The binder, an 86-residue helical minibinder, covers a largely acidic surface of loops and the end of a helix on its target, a nuclease A inhibitor family protein from Telluribacter. All structures and binding outcomes here are computed rather than measured.

Target: MVLKEELLPLLDELWYPSESDEPIEFIHVDAADVTLPLTPDSLVKLLSLDPGGRIVEKEPFKFWDGVTTLQDWYDETETERTKRFIRLKEILDNRLTGQQYFEVGEIEVDAYLIGARSEGELAGIKTMIVRT

Starting binder: NEEEKIERLMARIESLLDYFYKKLDSMEDYPDIRDEYFFRVQEVEYKFEKAKKDGGGLTIKELRKFKRRLERLLERLAADLAKAKQ

Each trial alters the binder and is compared with the baseline, the best design so far.

## Trial 1

Problem: L58 sits in a loop without lasting target contact. Is L58->D predicted to bind more tightly?

Solution: No, binding is essentially unchanged. Aspartate also stays clear of the target. The baseline stands.

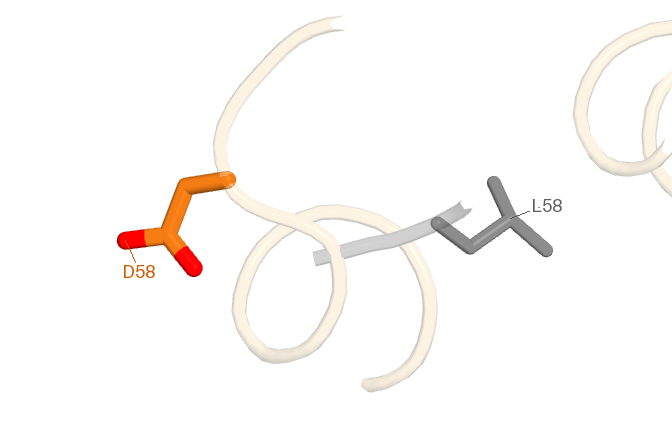
L58->D, with the old side chain gray and the new orange; target residues, blue in later views, are too distant to appear. Here and below, any dashes link polar atoms that lie close in one sampled model; the text counts only contacts that most of the models share.

## Trial 2

Problem: R12, on helix 1, hydrogen-bonds to the backbone of target W73, rests against D75 and forms salt bridges with D75 and E78. What happens with R12->E?

Solution: Predicted binding gets much weaker, and no reliable pose emerges. Glutamate probably faces repulsion from the acids that arginine paired with. The change is dropped.

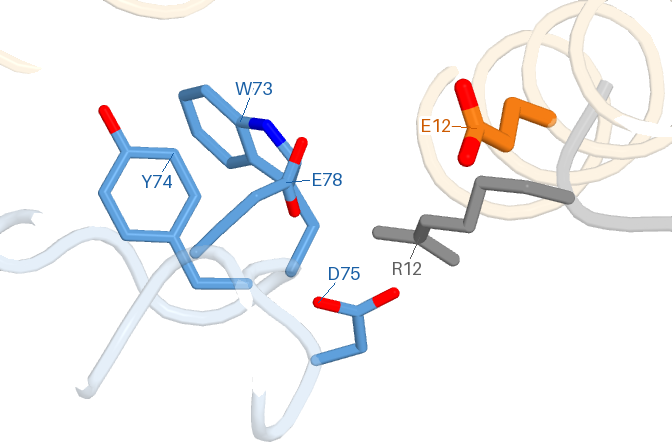
R12->E with target W73, Y74, D75 and E78.

## Trial 3

Problem: E71, on helix 3, lies against target W73, near the like-charged E78. What happens when the binder carries E71->D?

Solution: Predicted binding improves. Aspartate hydrogen-bonds to W73, its shorter side chain apparently placing the carboxylate better. This becomes the baseline.

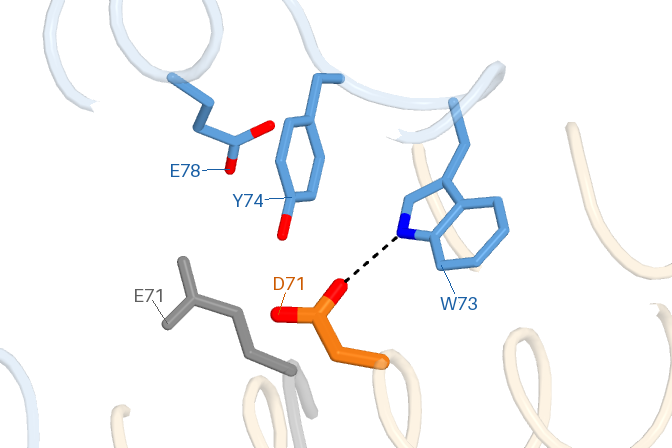
E71->D with target W73, Y74 and E78.

## Trial 4

Problem: K61, on helix 3, only grazes target E19. Which way does K61->R move binding?

Solution: Upward: predicted binding improves. Arginine settles against E19, as does binder R64. Its broad, flat end may cover this acid better than lysine's tip. The change is kept.

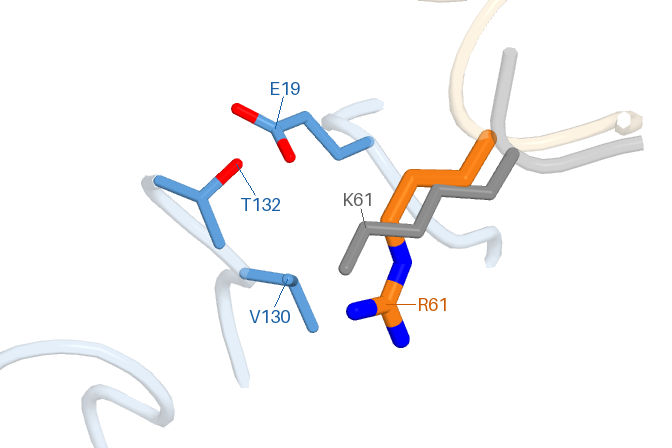
K61->R with target E19, V130 and T132.

## Trial 5

Problem: Binder E75, on helix 3, leans on target W73. Does E75->N compromise recognition?

Solution: Yes, predicted recognition suffers. Asparagine still meets W73 and hydrogen-bonds to target Q71, while binder R68 bonds to the backbone of target S18. These gains do not explain the loss; perhaps asparagine suits a helix and an aromatic neighbor less well. The baseline stands.

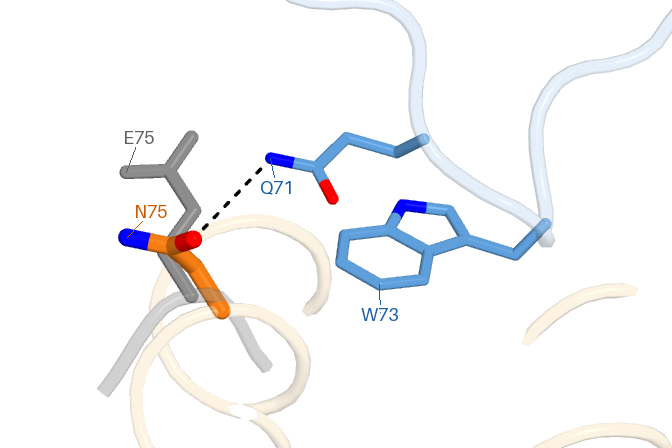
E75->N with target Q71 and W73.

## Trial 6

Problem: On helix 3, R64 touches target E19 and salt-bridges to D21, while R68 rests on target S18. Is R64->K/R68->L a weaker or stronger partner?

Solution: Stronger, by prediction. Lysine preserves the E19 contact and the salt bridge, leucine brushes E19, and binder R61 reaches target V130. Less bulk may let the helix settle, though neither change can be credited alone. Both are kept.

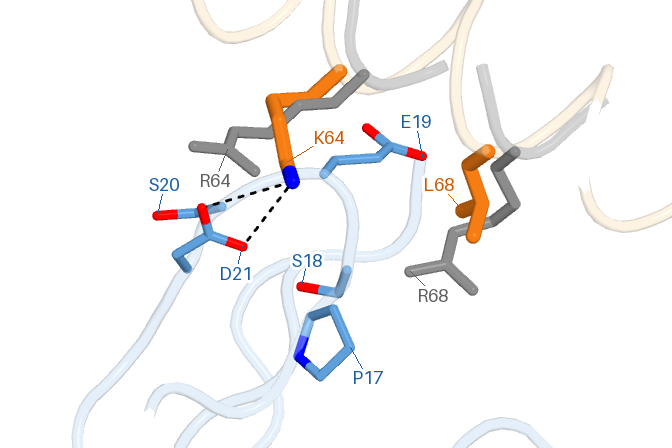
R64->K/R68->L with target S18, E19 and D21.

## Trial 7

Problem: Loop residues G56 and T59 have no stable target contacts. Does G56->S/T59->S bind more tightly?

Solution: No, predicted binding is essentially unchanged. Binder L68 nestles against target S18 and E19, but both serines remain outside the interface. Neither is kept.

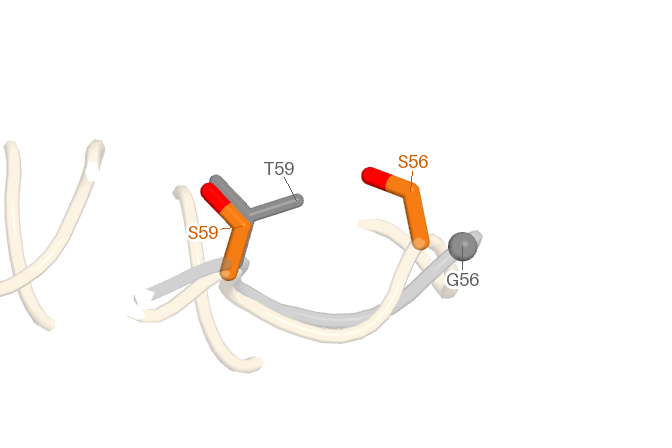
G56->S/T59->S, with no target residue close enough to draw.

## Trial 8

Problem: R12 engages target W73, D75 and E78, and R61 lies against target E19 and V130. What happens with R12->V/R61->V?

Solution: Predicted binding gets much weaker. V12 loses hold of the target, and V61 scarcely reaches E19. Short, uncharged side chains seem ill suited to these acidic patches, though the two effects cannot be separated. Both are dropped.

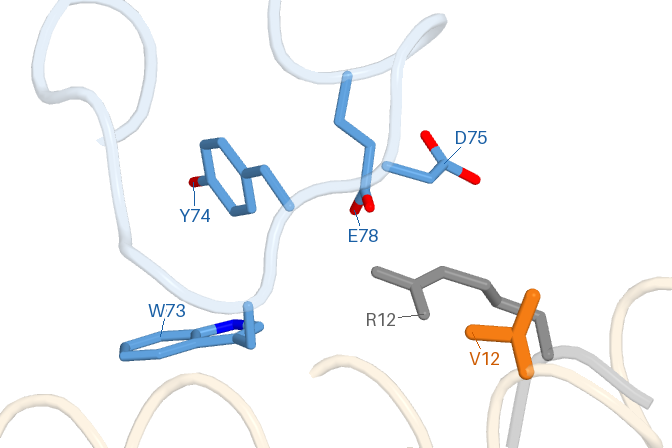
R12->V with target W73, Y74, D75 and E78.

## Trial 9

Problem: On helix 1, R12 bridges target D75 and E78, and L16 presses on target W73. What happens when the binder carries R12->L/L16->G?

Solution: Predicted binding deteriorates sharply. Leucine touches target W73, Y74, D75 and E78 without arginine's polar bonds, and glycine leaves little against W73. The pose shifts: binder K5 and R8 pair with target D21 and D75, respectively, while binder D71 loses its hydrogen bond. The new contacts apparently cannot replace the old. The baseline stands.

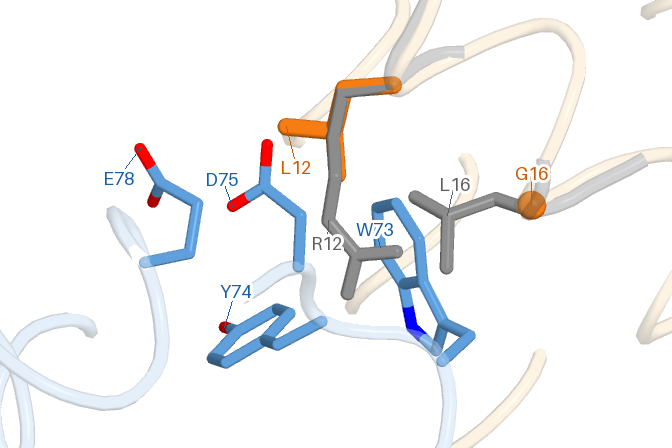
R12->L/L16->G with target W73, Y74, D75 and E78.

## Trial 10

Problem: K65, on helix 3, touches target E19 and hydrogen-bonds to T132; binder D71 hydrogen-bonds to target W73, close to E78. Which way does K65->R/D71->H move binding?

Solution: Downward: predicted binding deteriorates. R65 trades the T132 bond for a salt bridge with E19, and H71 bonds to W73 and E78 and touches target Y74. However, binder R61 leaves target E19 and V130, which may outweigh those gains. Neither change is kept.

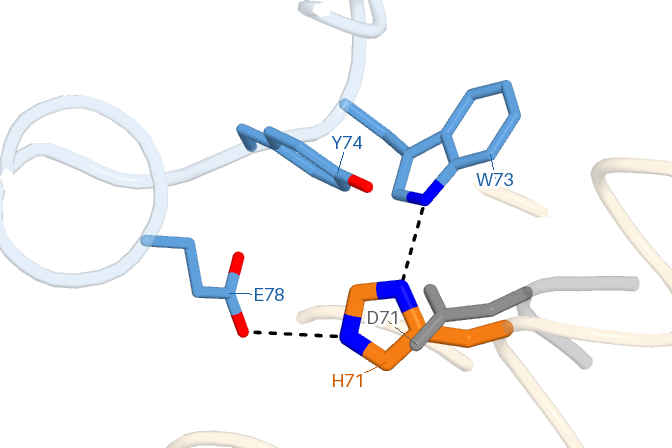
D71->H with target W73, Y74 and E78.

## Trial 11

Problem: On helix 3, R72 grazes target G66, and L74 sits against target W73. Does R72->Q/L74->V compromise recognition?

Solution: Yes, severely, in the prediction. Glutamine makes no lasting contact, while valine still meets W73, so the contacts hardly explain so large a loss. Valine's branching near the backbone may fit this helix poorly. Both are dropped.

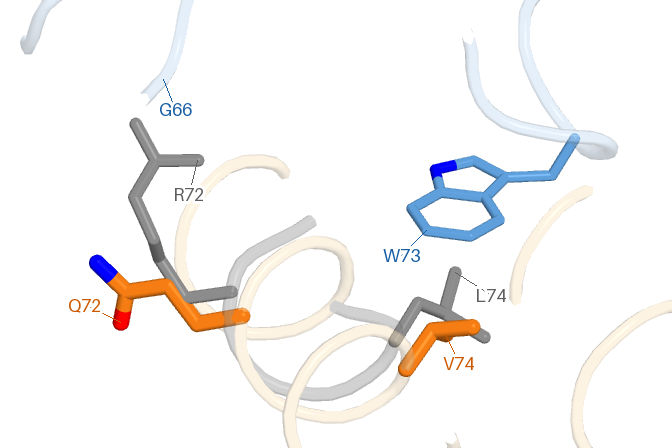
R72->Q/L74->V with target G66 and W73.

## Trial 12

Problem: R61 covers target E19 and V130, and L74 touches target W73. Is R61->E/L74->M a weaker or stronger partner?

Solution: Far weaker, the prediction suggests. Methionine stays on W73, but glutamate disengages, binder K64 and K65 leave E19, and K65 loses target T132. Repulsion between E61 and E19 is plausible, though methionine may contribute. The baseline stands.

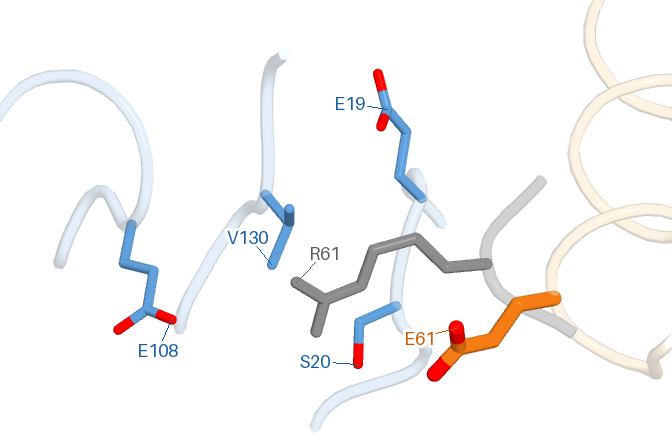
R61->E with target E19, S20, E108 and V130.

## Trial 13

Problem: Y46, on helix 2, has no regular target contact, and binder E75 rests on target W73. Does Y46->A/E75->P bind more tightly?

Solution: No; predicted binding is much weaker. Alanine stays off the target and proline still touches W73, leaving the cause unclear. Proline may distort helix 3, or losing tyrosine may loosen the binder's fold. Neither is kept.

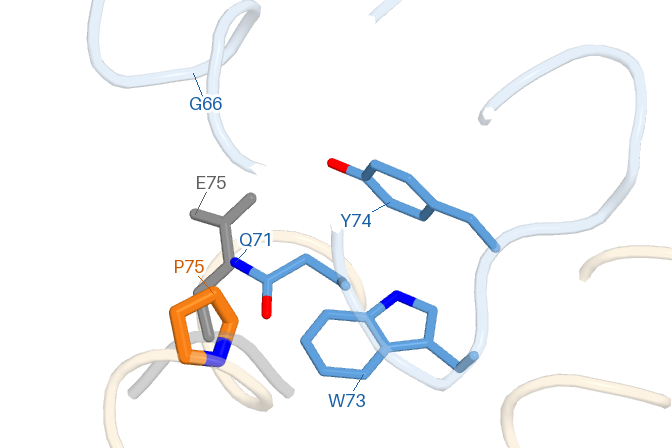
E75->P with target G66, Q71, W73 and Y74.

## Trial 14

Problem: I60, at the start of helix 3, lies off the interface, and binder E75 touches target W73. What happens with I60->P/E75->I?

Solution: Predicted binding improves. Isoleucine lies against W73, binder K64 hydrogen-bonds to the backbone of target S18, and binder L68 meets S18 and E19. A nonpolar side chain plausibly suits tryptophan's ring, and proline, still without target contact, often fits a helix's first turn. Either could help, and both are kept.

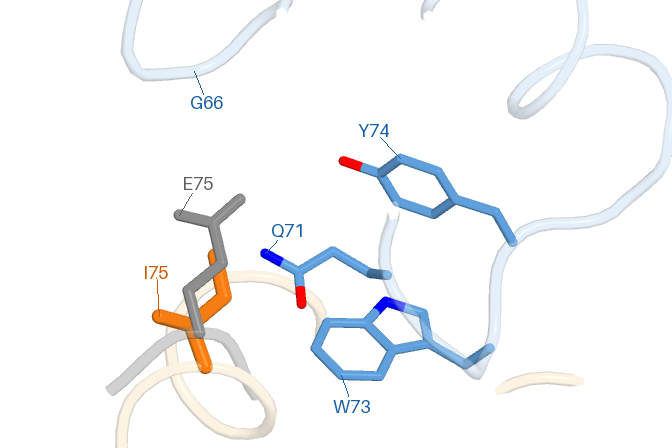
E75->I with target G66, Q71, W73 and Y74.

## Trial 15

Problem: R61 rests on target E19 and V130. What happens when the binder carries R61->H?

Solution: Predicted binding stays about level. Histidine lies against E19 and hydrogen-bonds to it, perhaps offsetting the loss of V130 and of binder K65's bond to target T132. A flat, polar group may suffice here without a full charge. The baseline stands.

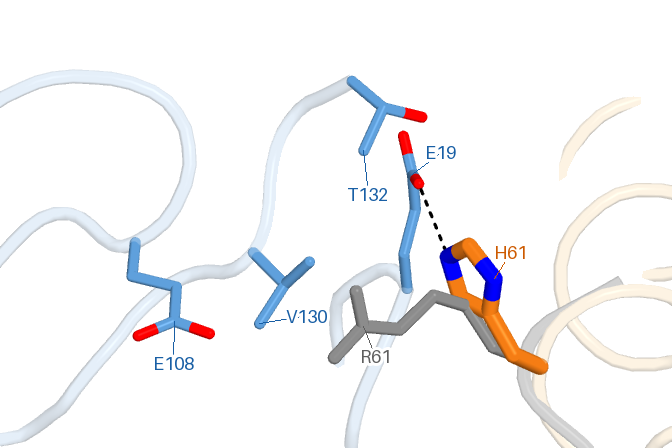
R61->H with target E19, E108, V130 and T132.

## Trial 16

Problem: Loop residues E28 and G55 make no persistent contact with the target. Which way does E28->T/G55->P move binding?

Solution: Neither way, by prediction, probably because both replacements also stay off the interface. Neither is kept.

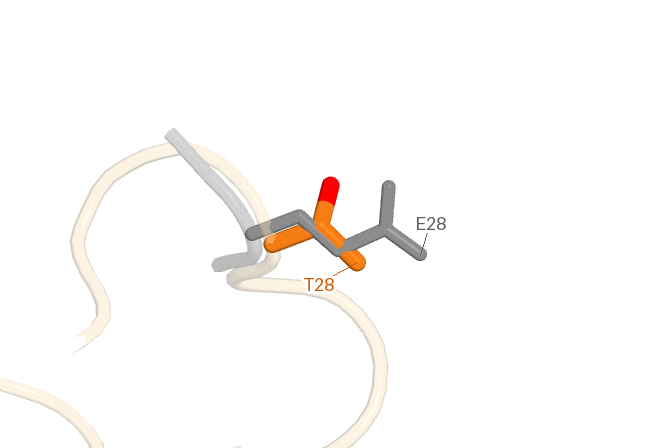
E28->T, with no target residue close enough to draw.

## What the target wants

The best design, from trial 14, carries I60->P/K61->R/R64->K/R68->L/E71->D/E75->I. Its modelled interface is confident, and it is predicted to bind far better than the starting binder.

Final binder: NEEEKIERLMARIESLLDYFYKKLDSMEDYPDIRDEYFFRVQEVEYKFEKAKKDGGGLTPRELKKFKLRLDRLLIRLAADLAKAKQ

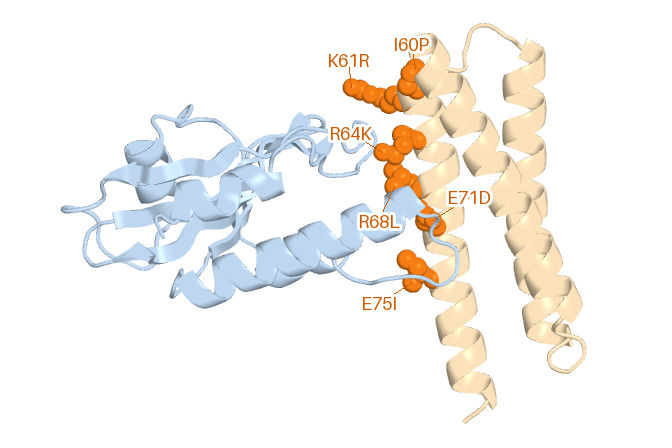
The final complex, with the target pale blue, the binder pale orange and changed side chains as orange spheres.

Around target W73, the predictions favor nonpolar packing from binder L16, Y19, L74 and I75, with a short hydrogen-bonding aspartate at 71. Target D75 and E78 call for positive charge: binder R12 pairs with both, and K67 with E78.

At target S18, E19 and D21, the predictions favor arginine or histidine at binder position 61 and lysines at 64 and 65, with leucine at 68, although the evidence for the last three comes only from paired changes.

They disfavor replacing R12 and placing asparagine at 75. Paired changes also caution against glutamate or valine at 61, glycine at 16, proline at 75 and replacing L74. The binder loop positions tried make little predicted difference, and an added hydrogen bond or salt bridge does not by itself ensure a better prediction.